# Substitutions in a nanobody against a WYL domain-containing protein

The target is a WYL domain-containing protein from Priestia koreensis.

Target sequence: MKKILQRALESDASVEIIYMDGNGTITQRTIIIHDIHPTYIKALCLMRNQTRVFSISNILAASMTKAKRKLA

Starting nanobody, numbered sequentially along its chain: QVQLVESGGGVVQPGRSLRLSCAASGSISSLYDIGWYRQAPGKQRELVASIYMPTGQLNYADSVKGRFTISRDNSKNTMYLQMNSLKPEDTAVYYCYALRVDYDGGYYYYVGDYWGQGTQVTVSS

Here is the predicted structure of the unmutated complex.
């Protein structure tokens, strides 16, 4: 898990994650990772254009996309 | 706003101990991560120790494991870093850090990163 997140951070690539939120709901989000901490990441959520904090233990799956998103 | 004030830095000989304090005030009920970072001259700021607030999990840099202990006193809104067996490589400016978030709809939203002004620790013979 952390290796794919680190690669995405270093390449400024977007990542598709399967995430369990605080209500137990499983969702799919496309994010751009800004910062990786031992237990969480700070990332831009592209759908909402908001910076969010995602718990790494709640990231169920991650996959890098082939192309960078051109968003602000 | 969150304000962080460090104290306890100084000059000590190798093998001695220091205890750093970080007093927090302001909007501190929504802190997600708190900890200590350090920056030596010519180097990037690095994580020393942190507390992941949702679970209380403690994290330490490999270089300080077994020597440094992070703790906090909830009644005083104060975080501590006990630094034992100090080495010259521990010489740096030490900063306390807090991440503030907001919680809505099952997600944590970034609000801000907050840093203290720093306290110098110098380990020299």

All structures and binding effects described here are predicted by computation rather than measured.

## 1. L99N

Binder L99, in CDR3, rests against target Y40. L99N is predicted to leave the binder binding far less tightly, with no reliable placement on the target. A polar amide may be a poor partner for the aromatic ring.

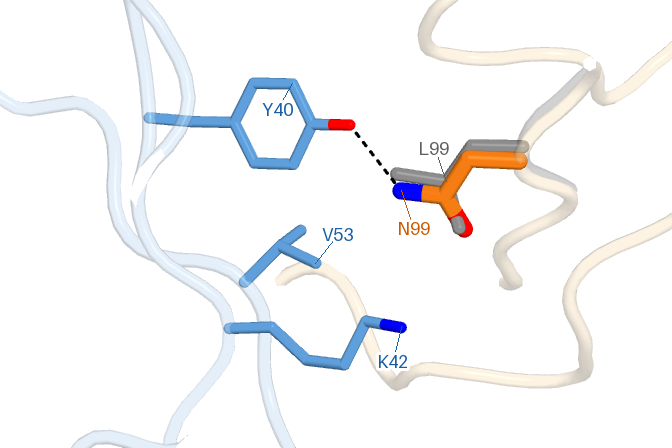
L99N near target Y40, K42 and V53, with the old side chain gray, the new one orange and target residues blue. These views use one predicted model apiece and draw its polar contacts as dashes; a bond that most other predictions lack is treated as absent in the text.

## 2. Y32M/D33L/Y97D/Y110L

In CDR1, Y32 contacts target Y40 and V53, and D33 hydrogen-bonds to Y40. In CDR3, Y97 grazes the target and Y110 contacts target K42 and T51. Together, the substitutions sharply reduce predicted binding. The complex is uncertain, and no single change can be blamed.

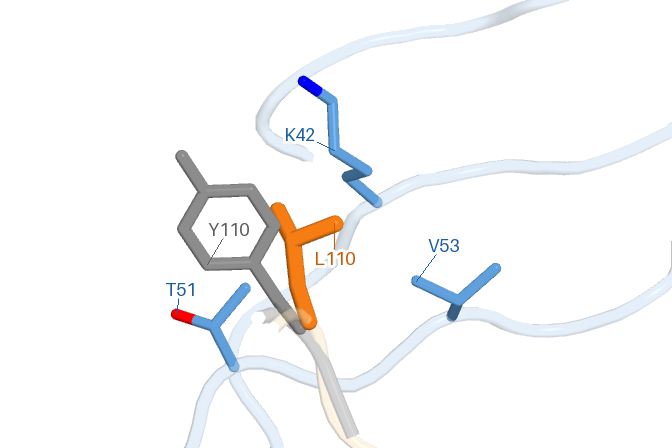
Y110L, superimposed on the earlier complex, near target K42, T51 and V53.

## 3. L99F

Phenylalanine replaces the leucine beside target Y40. The model suggests that affinity ends up far lower than before, and finds no dependable binding arrangement. The ring is hydrophobic but may be too bulky here.

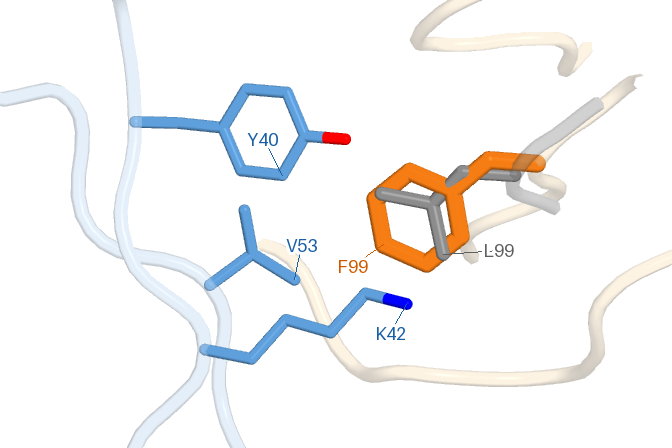
L99F near target Y40, K42 and V53.

## 4. Y107F

CDR3 residue Y107 lies against target Y19, D21, R52 and F54 and hydrogen-bonds to T27 and R29. The predicted verdict is improved binding, making this mutant the current lead. F107 touches all six residues without those hydrogen bonds, so the hydroxyl may not have repaid the cost of shedding water.

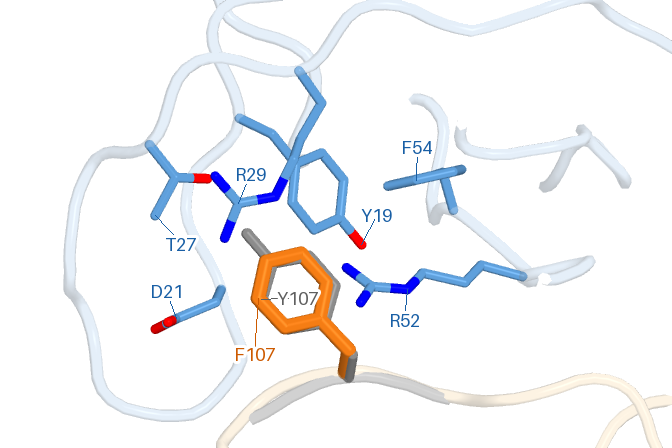
Y107F among target Y19, D21, T27, R29, R52 and F54.

## 5. V101M

V101, in CDR3, meets target V53. V101M is expected to loosen binding greatly, and the binder's position becomes uncertain. The longer methionine may crowd a contact suited to a compact side chain.

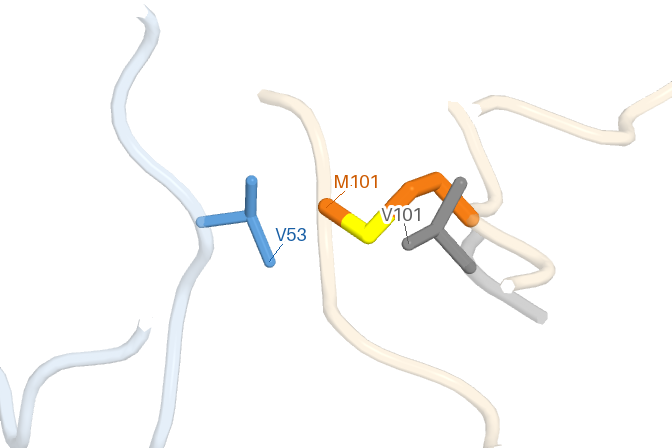
V101M beside target V53.

## 6. M53I

Binder M53, in CDR2, has no persistent target contact. M53I does not appreciably alter predicted binding and is not retained. Isoleucine likewise stays clear of the target.

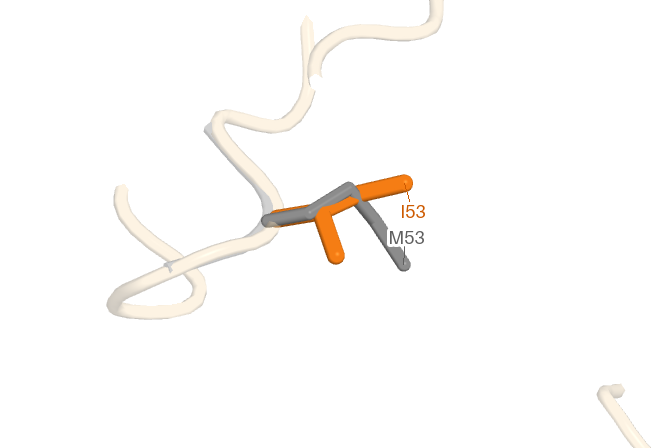
M53I, with no target residue close enough to draw.

## 7. D33W

D33 both touches and hydrogen-bonds to target Y40. The model suggests that D33W leaves affinity far lower, with no trustworthy complex. Tryptophan cannot accept the hydrogen bond as aspartate can, and probably needs too much room.

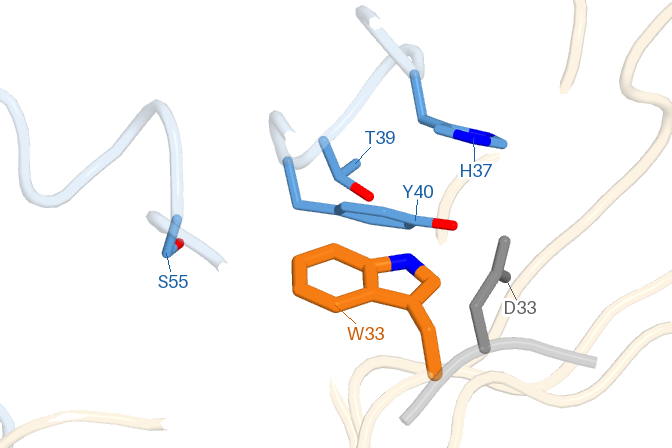
D33W near target H37, T39, Y40 and S55.

## 8. Y32F/Y103L/G106S/D113E

Y32 contacts target Y40 and V53. In CDR3, Y103 brushes target G22 and N23, G106 forms a backbone hydrogen bond with G22, and D113 makes a salt bridge with K42. Predicted binding is much worsened, and the binder cannot be placed reliably. Restricting the flexible glycine or lengthening the acid could contribute, but neither is isolated.

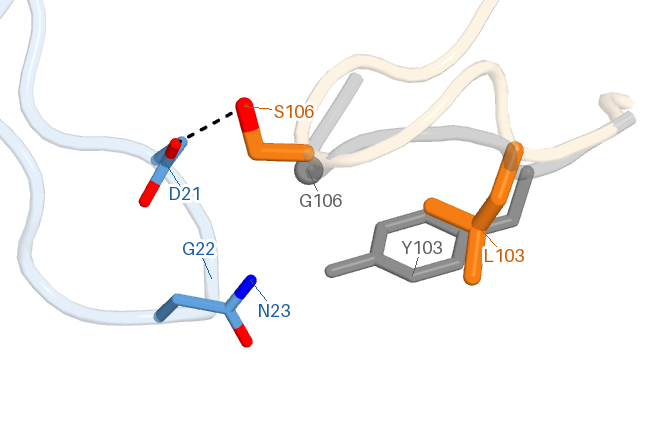
G106S and Y103L near target D21, G22 and N23.

## 9. Y109D

Y109, in CDR3, contacts target Q50 and hydrogen-bonds to R52. Y109D is predicted to tighten binding, and joins Y107F in the current lead. D109 still touches Q50 and forms a salt bridge with R52, while binder Y103 gains a hydrogen bond to target N23. Charge pairing is the likely benefit.

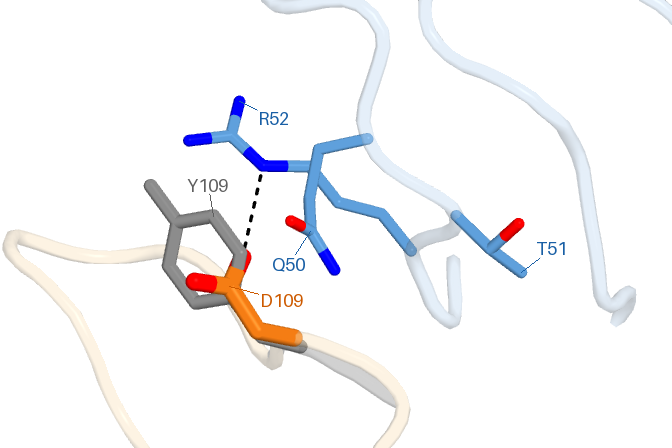
Y109D near target Q50, T51 and R52.

## 10. Y97L/G106W/F107L/D109L

Y97 skims the target, G106 bonds to target G22, F107 fills the site around target Y19, and D109 pairs with target R52. This combination greatly reduces predicted binding. W106 loses the backbone bond, L107 no longer reaches target D21 or T27, and L109 cannot form the salt bridge. Binder D33 and Y103 also lose hydrogen bonds. New polar contacts, including binder D104 with target R52, apparently do not compensate.

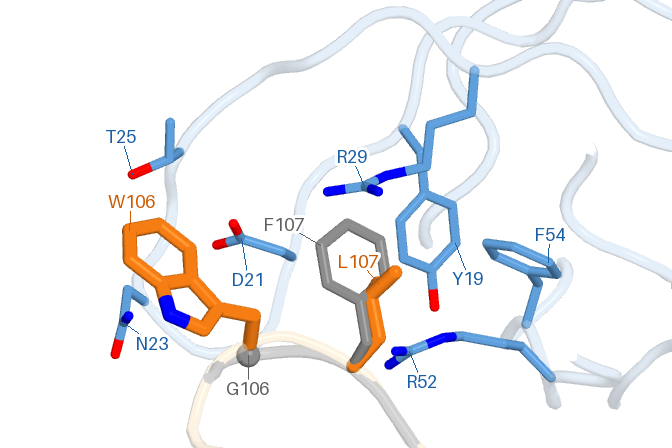
F107L and G106W near target Y19, D21, N23, R29, R52 and F54.

## 11. M53I

The substitution returns in the current lead, where binder M53 still lacks a stable target contact. The model suggests that affinity stays about where it was. I53 again adds no contact and is not kept.

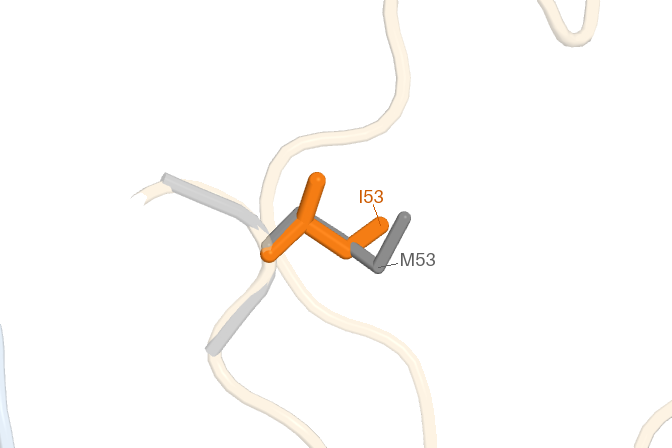
M53I, with no target residue within drawing range.

## 12. D102Y

D102, in CDR3, makes no lasting target contact. The predicted verdict on D102Y is steady binding, and the current lead stands. Y102 does not engage the target either, which probably explains the tolerance.

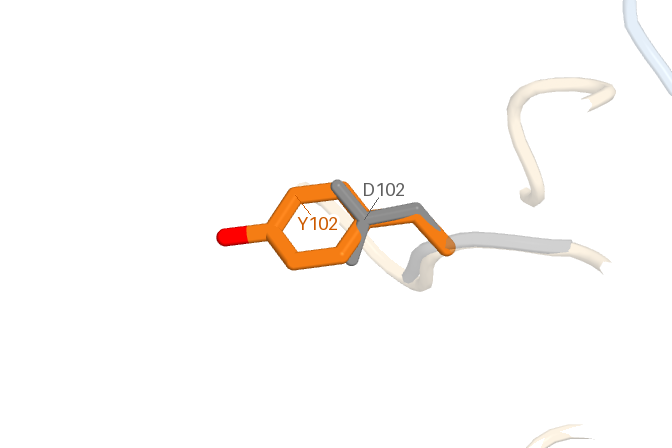
D102Y, with no target residue near enough to show.

## 13. Y32W

Y32 sits against target Y40 and V53. Y32W is expected to leave binding about as tight and is not adopted. The larger ring keeps both contacts, so there seems to be room for it. Binder Q57 gains contact with target T39, while binder L47 loses target P38.

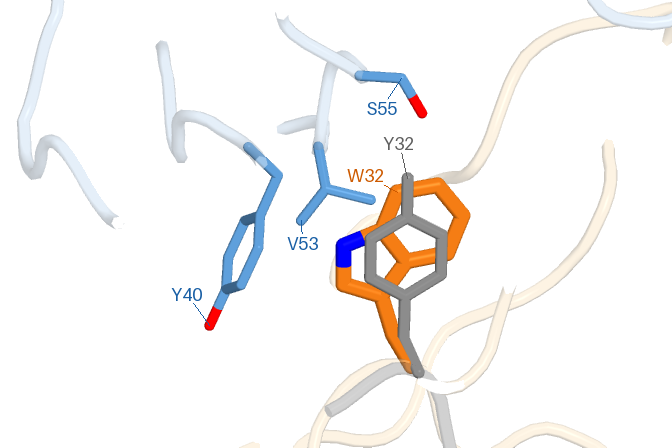
Y32W near target Y40, V53 and S55.

## 14. L99A

Alanine replaces the leucine that contacts target Y40. In this binder, L99A reduces predicted binding. A99 hardly reaches the ring, and added contacts elsewhere, including binder Y108 and Y110 with target V53, do not make up for it. With asparagine and phenylalanine also disfavored, the site appears to need leucine's size and nonpolar character.

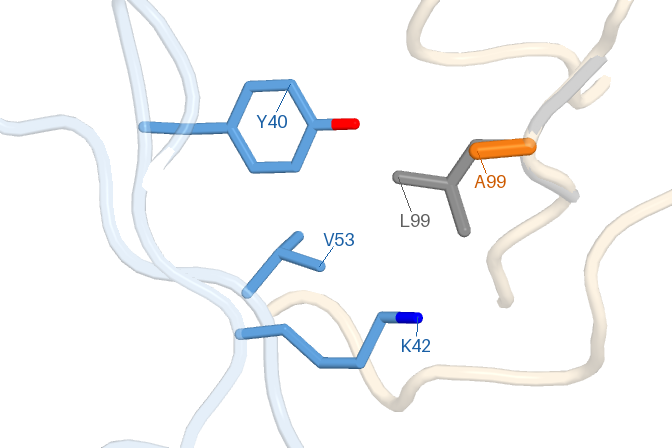
L99A near target Y40, K42 and V53.

## 15. Y52D/M53I/Y103Q/D104K

In CDR2, Y52 contacts target T39 and Y40 and hydrogen-bonds to S55, while M53 has no regular partner. Y103 hydrogen-bonds to target N23, and D104 here forms a salt bridge with target R48. The model suggests that affinity is higher than before, and all four substitutions enter the current lead. D52 hydrogen-bonds to target T39, and the other three make no consistent contact. With several interactions lost, the contacts do not explain the gain. M53I alone was neutral, and the others are not isolated.

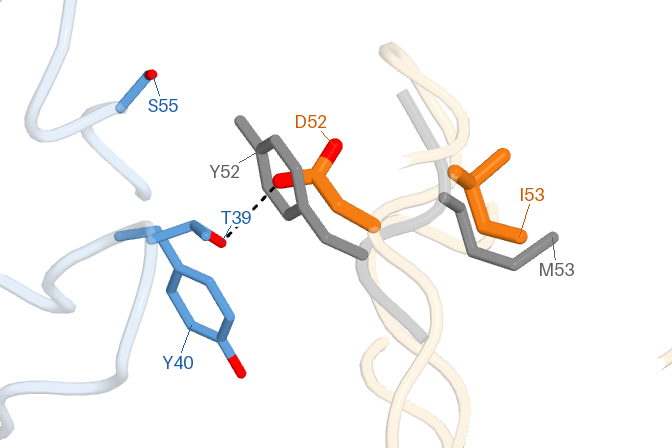
Y52D and M53I near target T39, Y40 and S55.

## 16. Q57E

Q57, in CDR2, only grazes target T39. Predicted binding holds steady with Q57E, which is not retained. E57 is equally peripheral, so its charge probably matters little.

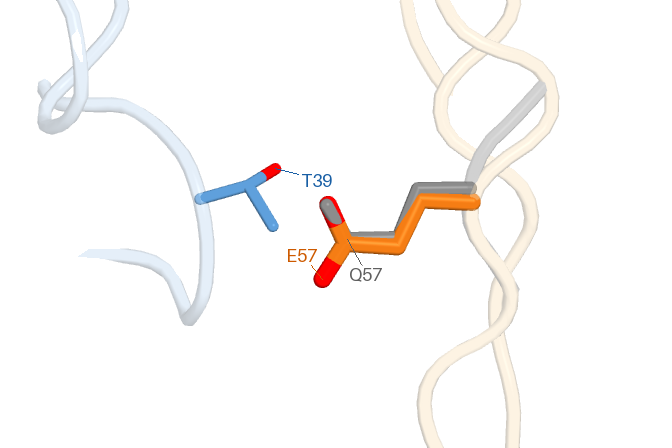
Q57E beside target T39.

## 17. Y32F/D52Q/G106A/Y110M

Y32 contacts target Y40 and V53, D52 bonds to target T39, G106 to target G22, and Y110 lies against target K42 and T51. The mutant is predicted to bind far less tightly. F32, Q52 and M110 preserve their contacts, and M110 adds a backbone-mediated hydrogen bond to target Q50. A106 touches target D21 but loses the G22 bond, while binder V101 and F107 lose target V53 and T27, respectively. A shifted CDR3 is plausible, though the cause is not isolated.

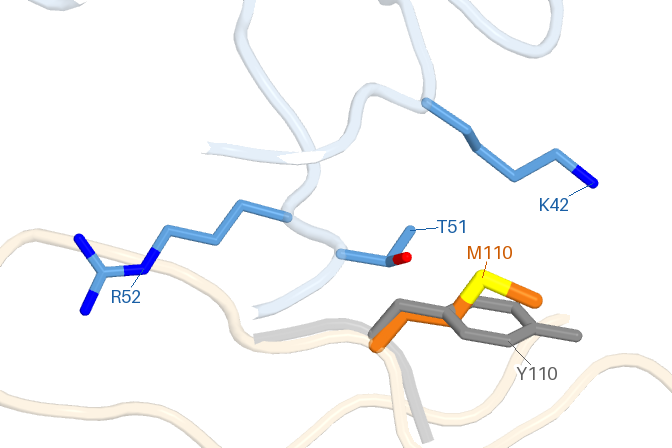
Y110M near target K42, T51 and R52.

## 18. Y110H

Y110 contacts target K42 and T51, pairing with the T51 backbone. Y110H does not noticeably alter predicted binding and is not kept. H110 preserves these interactions, suggesting that a smaller ring suffices, and binder Q57 gains contact with target T39.

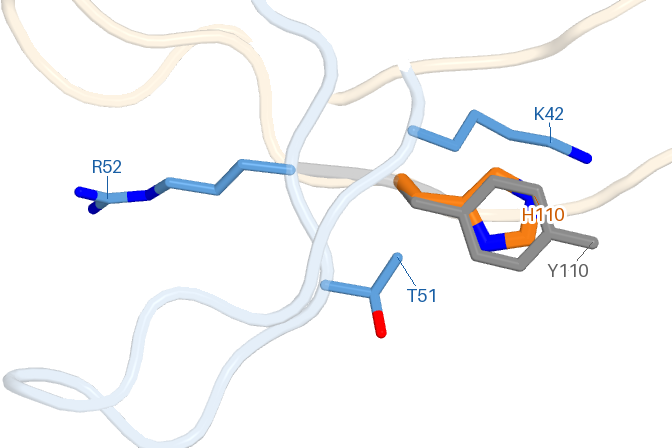
Y110H near target K42, T51 and R52.

## Final design and target preferences

The best design is mutant 15, carrying Y52D/M53I/Y103Q/D104K/Y107F/Y109D. Its interface is modelled with confidence, and its predicted binding is far better than that of the starting nanobody.

Final sequence: QVQLVESGGGVVQPGRSLRLSCAASGSISSLYDIGWYRQAPGKQRELVASIDIPTGQLNYADSVKGRFTISRDNSKNTMYLQMNSLKPEDTAVYYCYALRVDQKGGFYDYVGDYWGQGTQVTVSS

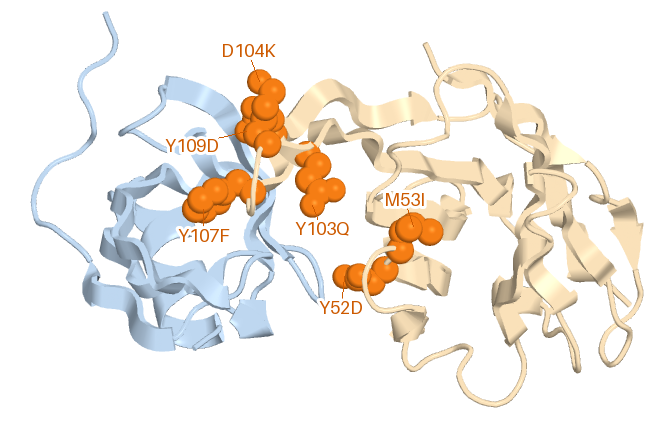
The final complex, with the target pale blue, the binder pale orange and side chains that differ from the start as orange spheres.

The predictions favor a CDR3 that pairs with the target backbone, through binder G106, Y108 and Y110 to target G22, V53 and T51. They prefer phenylalanine at binder 107, in the site lined by target Y19, R29 and F54, and aspartate at binder 109, opposite target R52. Binder D113 supplies a second salt bridge, to target K42.

Around target Y40 and V53, the favored binder residues are leucine at 99, compact valine at 101, hydrogen-bonding aspartate at 33, and tyrosine or tryptophan at 32. Binder L47, N59 and D52 complete the interface at target P38 and T39. Binder position 110 accepts histidine, and 53, 57 and 102 tolerate the changes tried.

The predictions argue against added bulk at binder 33, 99 and 101, and against a small or polar residue at 99. Replacing binder G106 also looks risky, although it was only ever changed alongside other residues.